# Interface substitutions in a minibinder against a Vibrionaceae transcriptional regulator

An arginine stands beside a patch of leucines and aromatic rings on the target, a transcriptional regulator from Vibrionaceae. It offers a binder both a nonpolar stem to lean on and a charged tip to pair with.

Target sequence: MHCQKPLYQCFFKAQDRFQDKLTQGGFEPDVIQDYIHSTMNLSSFYEPGAMHENTLLCELFLRRLYFDMLDAIQDPVRSRIFRRVCLDSIHTPLLCLKRFYYHWDDGDIRFLQLQQQLQRIQAPLD

Starting minibinder, 64 residues: MASFSSDEIDDEFMERLEQFIRSELRFEDPDIIERLRGLFEDFKSDFDDYNTPIIERMREYLDN

Modelled complex:
Amino acid sequence: MHCQKPLYQCFFKAQDRFQDKLTQGGFEPDVIQDYIHSTMNLSSFYEPGAMHENTLLCELFLRRLYFDMLDAIQDPVRSRIFRRVCLDSIHTPLLCLKRFYYHWDDGDIRFLQLQQQLQRIQAPLD
Amino acid sequence: MASFSSDEIDDEFMERLEQFIRSELRFEDPDIIERLRGLFEDFKSDFDDYNTPIIERMREYLDN
């Protein structure tokens, strides 16, 4: 069995880089992609049907990424480039959440709520 | 110190989450345990409509 420790280390390192608003010049796509990929790797370890299935943890990590990106899109402290790349990339965690929620009886309602939250954000960034 | 319904994530809930981390996930790395506990605390502190469904699922998981 592969150790889950590197998955958590990568996730928290990527999350810390994402949340650090002081060092964004020119690294925005790498920071955002690293956070997305590390989250997908960690959440897939726990996804439905996996050997170590834990749907609570899978949902928690995917939602944290999604809402961190939603908050970043709306955060005026973030650069315009950072917010634009988040907006262009947020479809990836949203699709992961769609696949996750469609395992549940009320999953379409849960996914629609997430999609509506994204639709409420002004698409053009100033 | 106690709040009304706005304290749905109380000390007992967080204590059960810590027991979950220790017993069900079987982490031995204290840095990862501390960071995961912090993630749950961030989730608790960000309680709103976005997080209500995950809080409900956490309660269901911990009760079963």

That arginine is target R64, and the starting binder meets it with L39 and D46 of its second helix. All structures and outcomes here are computational predictions that have not been tested experimentally. Each step makes substitutions in the best binder so far, called the reference, and is compared with it.

## Step 1: L36I + F43W

In helix 2, binder L36 rests against target Y8 and F61, while F43 only grazes target R64. Predicted affinity rises, and the variant becomes the reference. I36 touches target Y8 and F12, and W43 lies across target L56, E59, L60 and R63, although binder Y50 loses a hydrogen bond to target R63. The broad indole ring plausibly buries more surface, but neither substitution is tested alone.

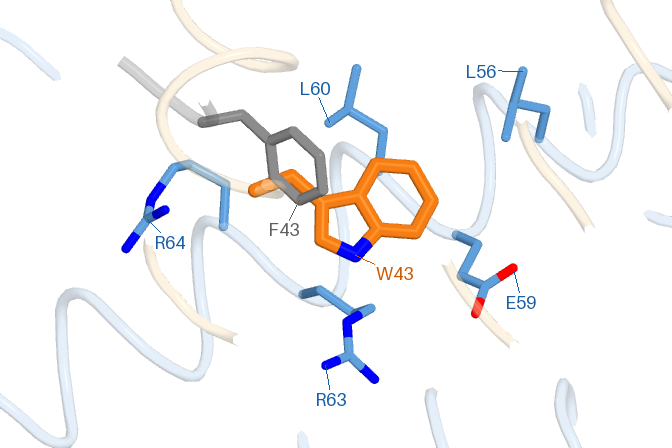
F43W beside target L56, E59, L60, R63 and R64, with the old side chain in gray, the new one in orange and target residues in blue. Dashes in these pictures mark polar contacts in a single prediction; the text goes by what most predictions agree on, which may be fewer bonds.

## Step 2: I36M + I54L

Binder I36 sits against target Y8 and F12, and I54 in helix 3 brushes target R63. Computed binding goes down sharply. The variant cannot be placed reliably on the target, so its contacts are unknown. A longer, more flexible methionine may fit poorly against the aromatic rings, though I54L could also be responsible.

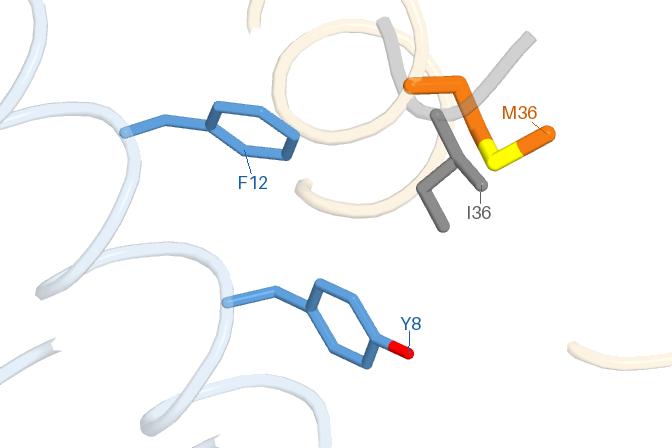
I36M, overlaid on the reference pose, with target Y8 and F12.

## Step 3: P53V + Y61F

Binder loop residue P53 lightly touches target R110. Y61, in helix 3, rests on target T55 and L56 and hydrogen-bonds to them. Predicted affinity is essentially unchanged, and the reference stays. V53 still skims target R110, and the new phenylalanine keeps the contact with target L56 without the hydrogen bonds. This suggests that the tyrosine hydroxyl adds little, perhaps because water can serve its partners equally well.

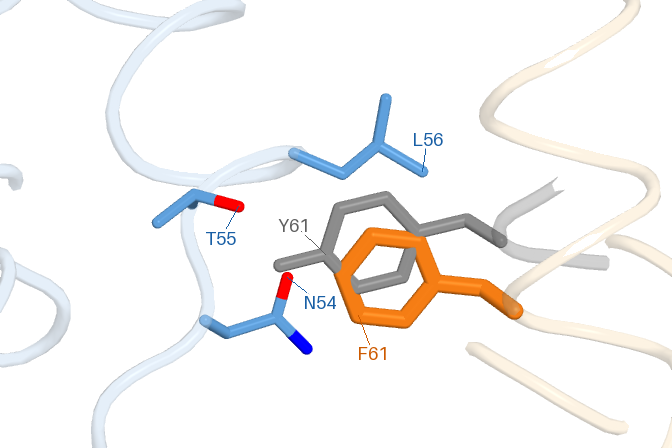
Y61F beside target N54, T55 and L56.

## Step 4: R35V + M58E

Binder R35 lies against target F12 and forms a salt bridge with target D16, while M58 contacts target L56. Predicted affinity is far lower, and no dependable binding geometry emerges. Valine cannot form the salt bridge, and glutamate brings a charge to a nonpolar contact. Either could account for the loss.

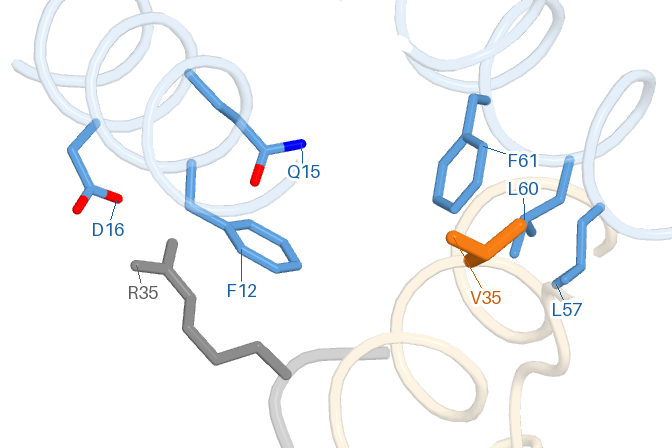
R35V, overlaid on the reference pose, with target residues including F12, Q15 and D16.

## Step 5: L39N + D46I

Binder L39 nestles among target F11, F12, L60, F61 and R64, and D46 pairs with the charge of that same arginine. With both replaced, predicted affinity falls steeply, and the pose is uncertain. Polar asparagine probably suits the hydrophobic pocket poorly, but its effect cannot be separated from that of D46I.

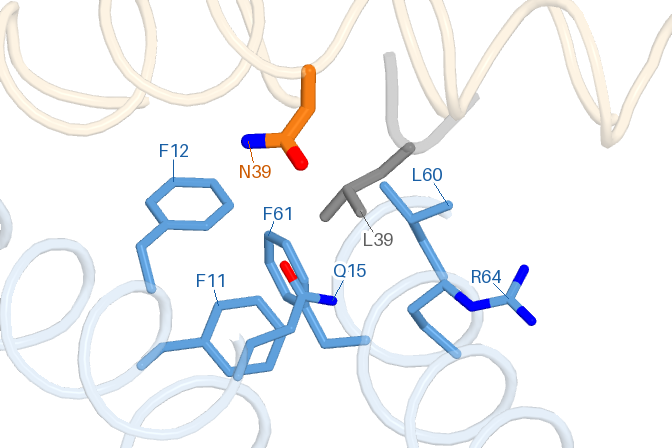
L39N, overlaid on the reference pose, among target F11, F12, Q15, L60, F61 and R64.

## Step 6: I36Y + F47Y

Binder I36 contacts target Y8 and F12, and F47, in the loop after helix 2, leans on target R63 and F67. The pair gives much lower predicted affinity, with no trustworthy model of the complex. Tyrosine may be too bulky at position 36, and at either position its hydroxyl could be buried without a partner.

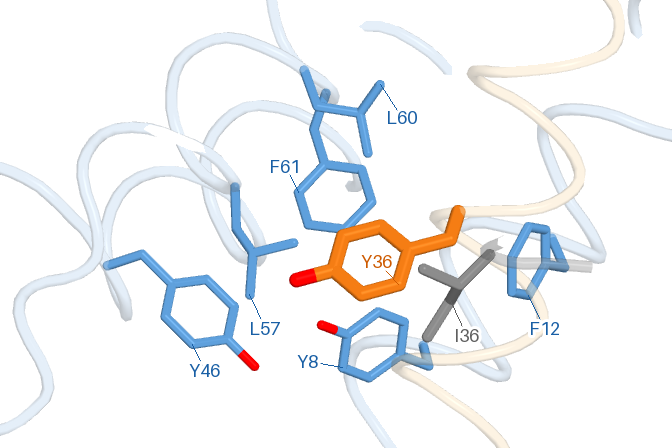
I36Y, overlaid on the reference pose, with target residues including Y8, F12 and F61.

## Step 7: F47H

This step changes only binder F47, whose ring lies against target R63 and F67. Computed binding goes down by a wide margin, and the binder's placement is unclear. Histidine is smaller and more polar than phenylalanine, so the position seems to need a hydrophobic face as well as a flat ring.

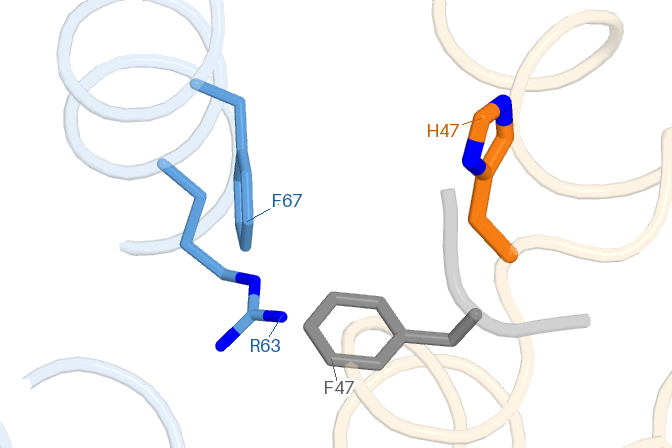
F47H, overlaid on the reference pose, with target R63 and F67.

## Step 8: L39F + D42S

Binder L39 fills the pocket formed by target F11, F12, L60, F61 and R64, and D42 touches the same arginine. Predicted affinity is lower, and the new contacts cannot be assigned. Phenylalanine keeps the nonpolar character but may crowd the pocket, while serine removes a negative charge near target R64. Both may contribute.

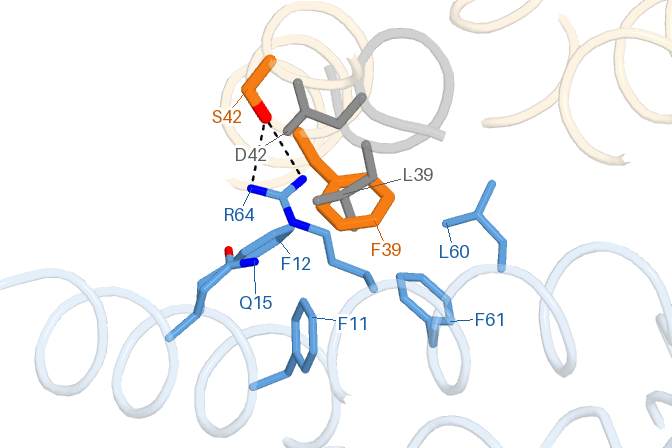
L39F + D42S with target F11, F12, Q15, L60, F61 and R64.

## Step 9: F40W + F47L

Binder F40 covers target L56, L57 and L60, while F47 meets target R63 and F67. Predicted affinity falls heavily, leaving no well-defined pose. Tryptophan may be too large for the space over the leucines, or leucine at position 47 may be a poor stand-in for an aromatic face.

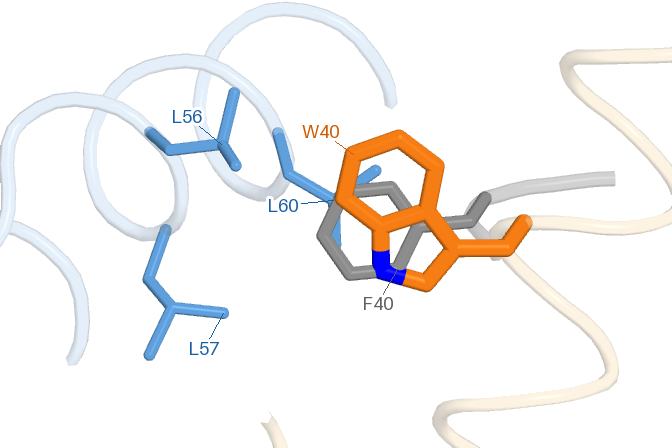
F40W beside target L56, L57 and L60.

## Step 10: F20L

In helix 1, binder F20 makes only glancing contact with target N54. Computed binding holds about level, and the substitution is not kept. L20 brushes target N54 and L56, and binder E24 gains contact with target N54. Binder D42 and D46 lose their interactions with target R64, and Y61 loses a hydrogen bond to target T55. Neither these contacts nor the ring at position 20 appears indispensable.

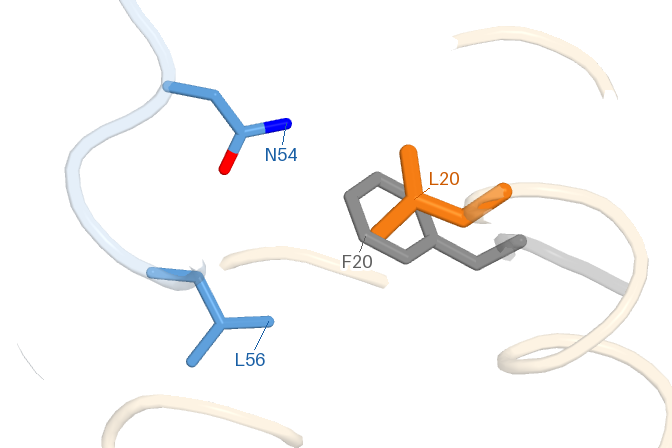
F20L beside target N54 and L56.

## Step 11: I36Y

Binder I36, which touches target Y8 and F12, now becomes tyrosine with F47 left in place. Predicted affinity is much lower, and the complex is poorly defined. I36Y alone is therefore enough to cause a loss like that of step 6, which leaves the effect of F47Y open. Together with step 2, this suggests room for only a compact nonpolar side chain.

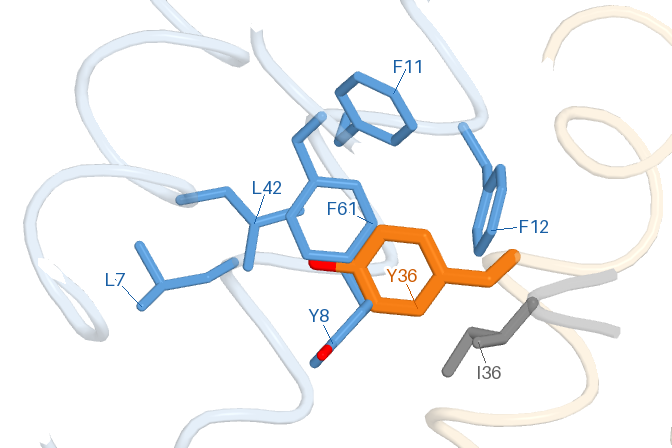
I36Y, overlaid on the reference pose, among target L7, Y8, F11, F12, L42 and F61.

## Step 12: D46Y + R57E

Binder D46 forms a salt bridge with target R64. Binder R57 forms another with target E59, although it also lies near the positive target R110. Computed binding goes down markedly, and no reliable arrangement is found. Glutamate at position 57 might be repelled by target E59, but D46Y could equally explain the result.

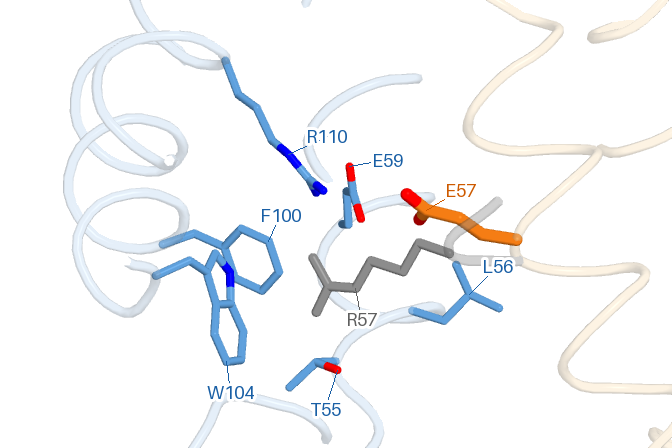
R57E with target residues including E59, W104 and R110.

## Step 13: D46N

Binder D46, the partner of target R64, becomes a neutral amide of nearly the same shape. Predicted affinity falls a long way, and the variant's contacts are unresolved. The loss of charge is the likeliest cause. Since the salt bridge disappears without cost in step 10, the charge may matter for more than this particular pairing.

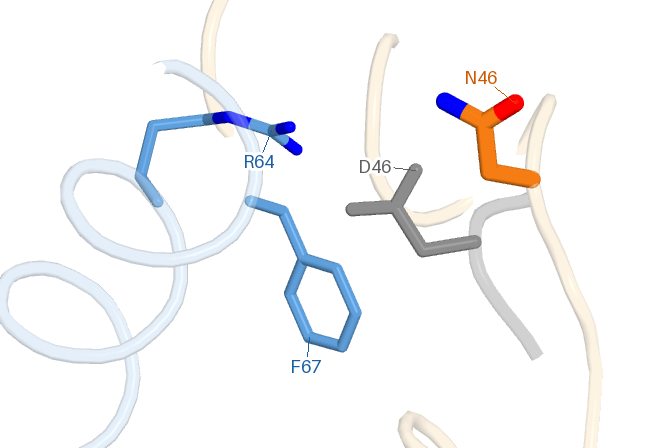
D46N, overlaid on the reference pose, with target R64 and F67.

## Step 14: D46F

An aromatic ring replaces the same binder aspartate opposite target R64. The result is far lower predicted affinity, without a credible pose. Any contact the ring might make with nearby target F67 seems not to compensate, which is consistent with a preference for a charged side chain here.

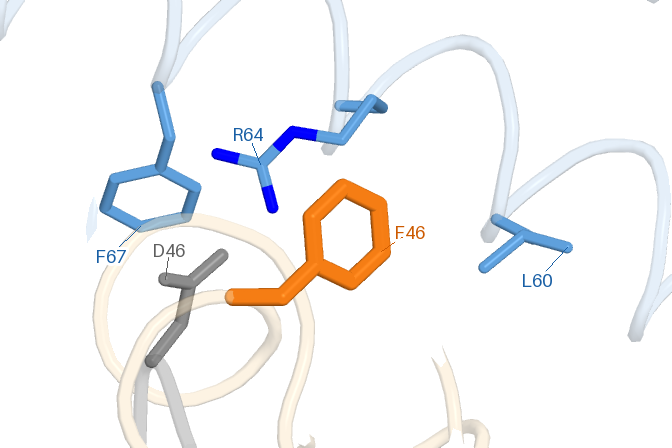
D46F, overlaid on the reference pose, with target L60, R64 and F67.

## Step 15: L25G + F40Q

Binder loop residue L25 touches target Y46 and makes a backbone hydrogen bond to target Q4. Binder F40 lies over target L56, L57 and L60. Computed binding goes down steeply, and the binding mode is uncertain. Both substitutions remove hydrophobic surface, and glycine may also loosen the loop, so either could be the cause.

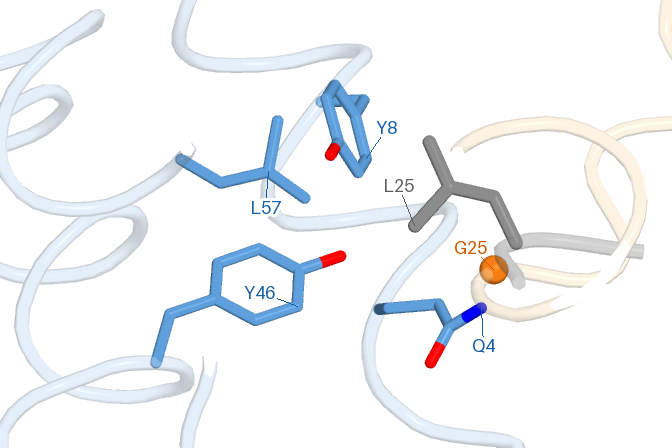
L25G with target Q4, Y8, Y46 and L57.

## Step 16: F27L + L39M

Binder F27 rests against target Q4, K5 and Y8, and L39 occupies the phenylalanine-lined pocket beside target R64. Predicted affinity falls, and the pose is too doubtful to read contacts from. Both replacements are hydrophobic, which suggests that shape also matters at one or both positions.

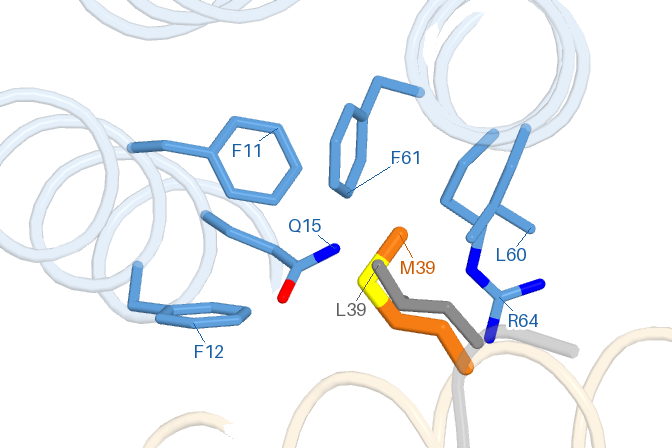
L39M among target F11, F12, Q15, L60, F61 and R64.

## Step 17: E41L

Binder E41 lies in helix 2 and has no persistent contact with the target. Predicted affinity rises greatly, and E41L joins the reference. L41 makes no lasting contact either. Elsewhere, binder F20 settles against target N54 and E28 hydrogen-bonds to target Q4, while F27, I32 and I36 lose contact with target Q4, K5 and F12, respectively.

These shifts do not clearly explain so large a gain. Leucine favors helices and here removes a charge from an acidic stretch, so it may stabilize the binder in a shape that suits the target.

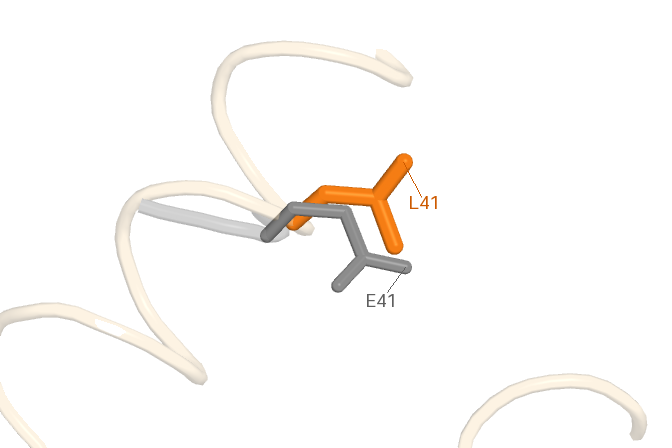
E41L, with no target residue near enough to be drawn.

## Step 18: L39I

Binder L39, surrounded by target F11, F12, L60, F61 and R64, becomes its isomer. Predicted affinity is far lower than that of the new reference. I39 touches the same residues, and binder R35 gains a hydrogen bond to target Q15, but the F20 and E28 contacts gained in step 17 disappear. The pocket contacts alone do not explain the loss. Branching closer to the backbone may worsen the fit and shift the helix.

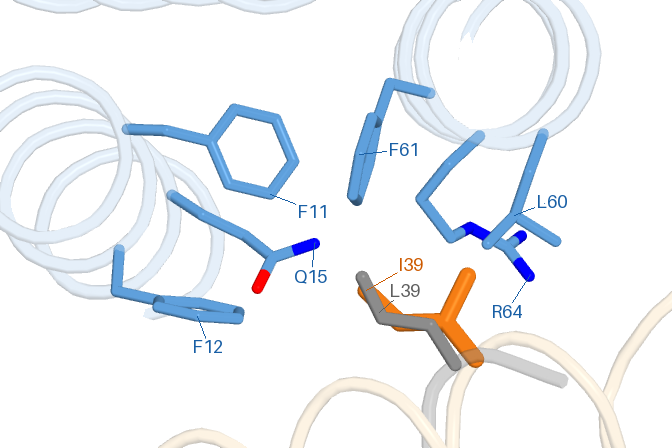
L39I among target F11, F12, Q15, L60, F61 and R64.

## Step 19: D46R + Y50Q

In the current reference, binder D46 pairs with target R64, and loop residue Y50 lies against target F67. Computed binding goes up, and both substitutions are kept. R46 forms a salt bridge with target D71, despite sitting near the like charge of target R64. Q50 has no stable contact, and binder L39 loses touch with target F12.

Arginine's reach to a new partner may explain why it is tolerated where uncharged replacements are not. The gain itself cannot be assigned to either substitution alone.

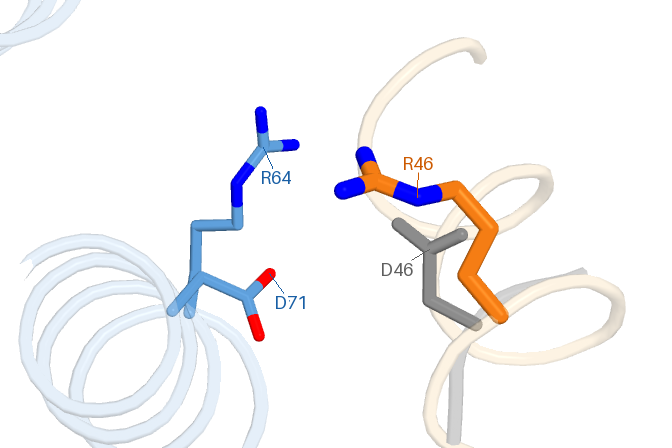
D46R with target R64 and D71.

## The final design: L36I + E41L + F43W + D46R + Y50Q

The design from step 19 is the best overall. Its predicted affinity is far higher than that of the start, and its interface is modelled with confidence.

Final sequence: MASFSSDEIDDEFMERLEQFIRSELRFEDPDIIERIRGLFLDWKSRFDDQNTPIIERMREYLDN

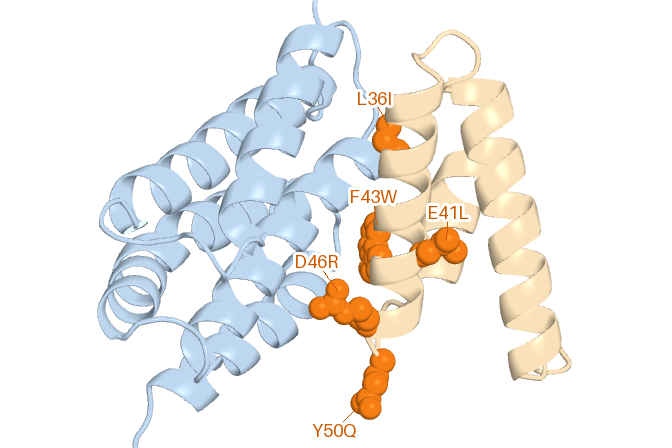
The whole final complex, with the target in pale blue, the binder in pale orange and side chains that differ from the start as orange spheres.

## What this target wants from a binder

The predictions favor a helix that lays closely fitted hydrophobic side chains along the target's nonpolar patch. Binder position 39 does best as leucine, against target F11, L60, F61 and R64, and even isoleucine is costly there. The favored design surrounds it with compact I36 on target Y8, F40 over target L56, L57 and L60, W43 reaching target E59 and R63, and F47 on target F67. The evidence for positions 40 and 43 comes only from paired substitutions.

Around this core, the predictions favor charged side chains with partners in reach. In the final model, binder D29 pairs with target K5, R35 with target D16, D42 with target R64, R46 with target D71, D49 with target R63, and R57 with target E59. Of these positions, only 46 is varied alone, and across the steps it accepts aspartate or arginine but none of the uncharged residues tried. Leucine at binder position 41 is strongly favored despite lying off the interface, whereas the ring of F20 and the hydroxyl of Y61 appear dispensable.

The predictions argue against a bulky ring at binder position 36, a reshaped side chain at 39, a neutral one at 46 and a polar ring at 47. With less certainty, they also argue against placing polar groups on the target's leucines or removing the binder arginines that face target D16 and E59.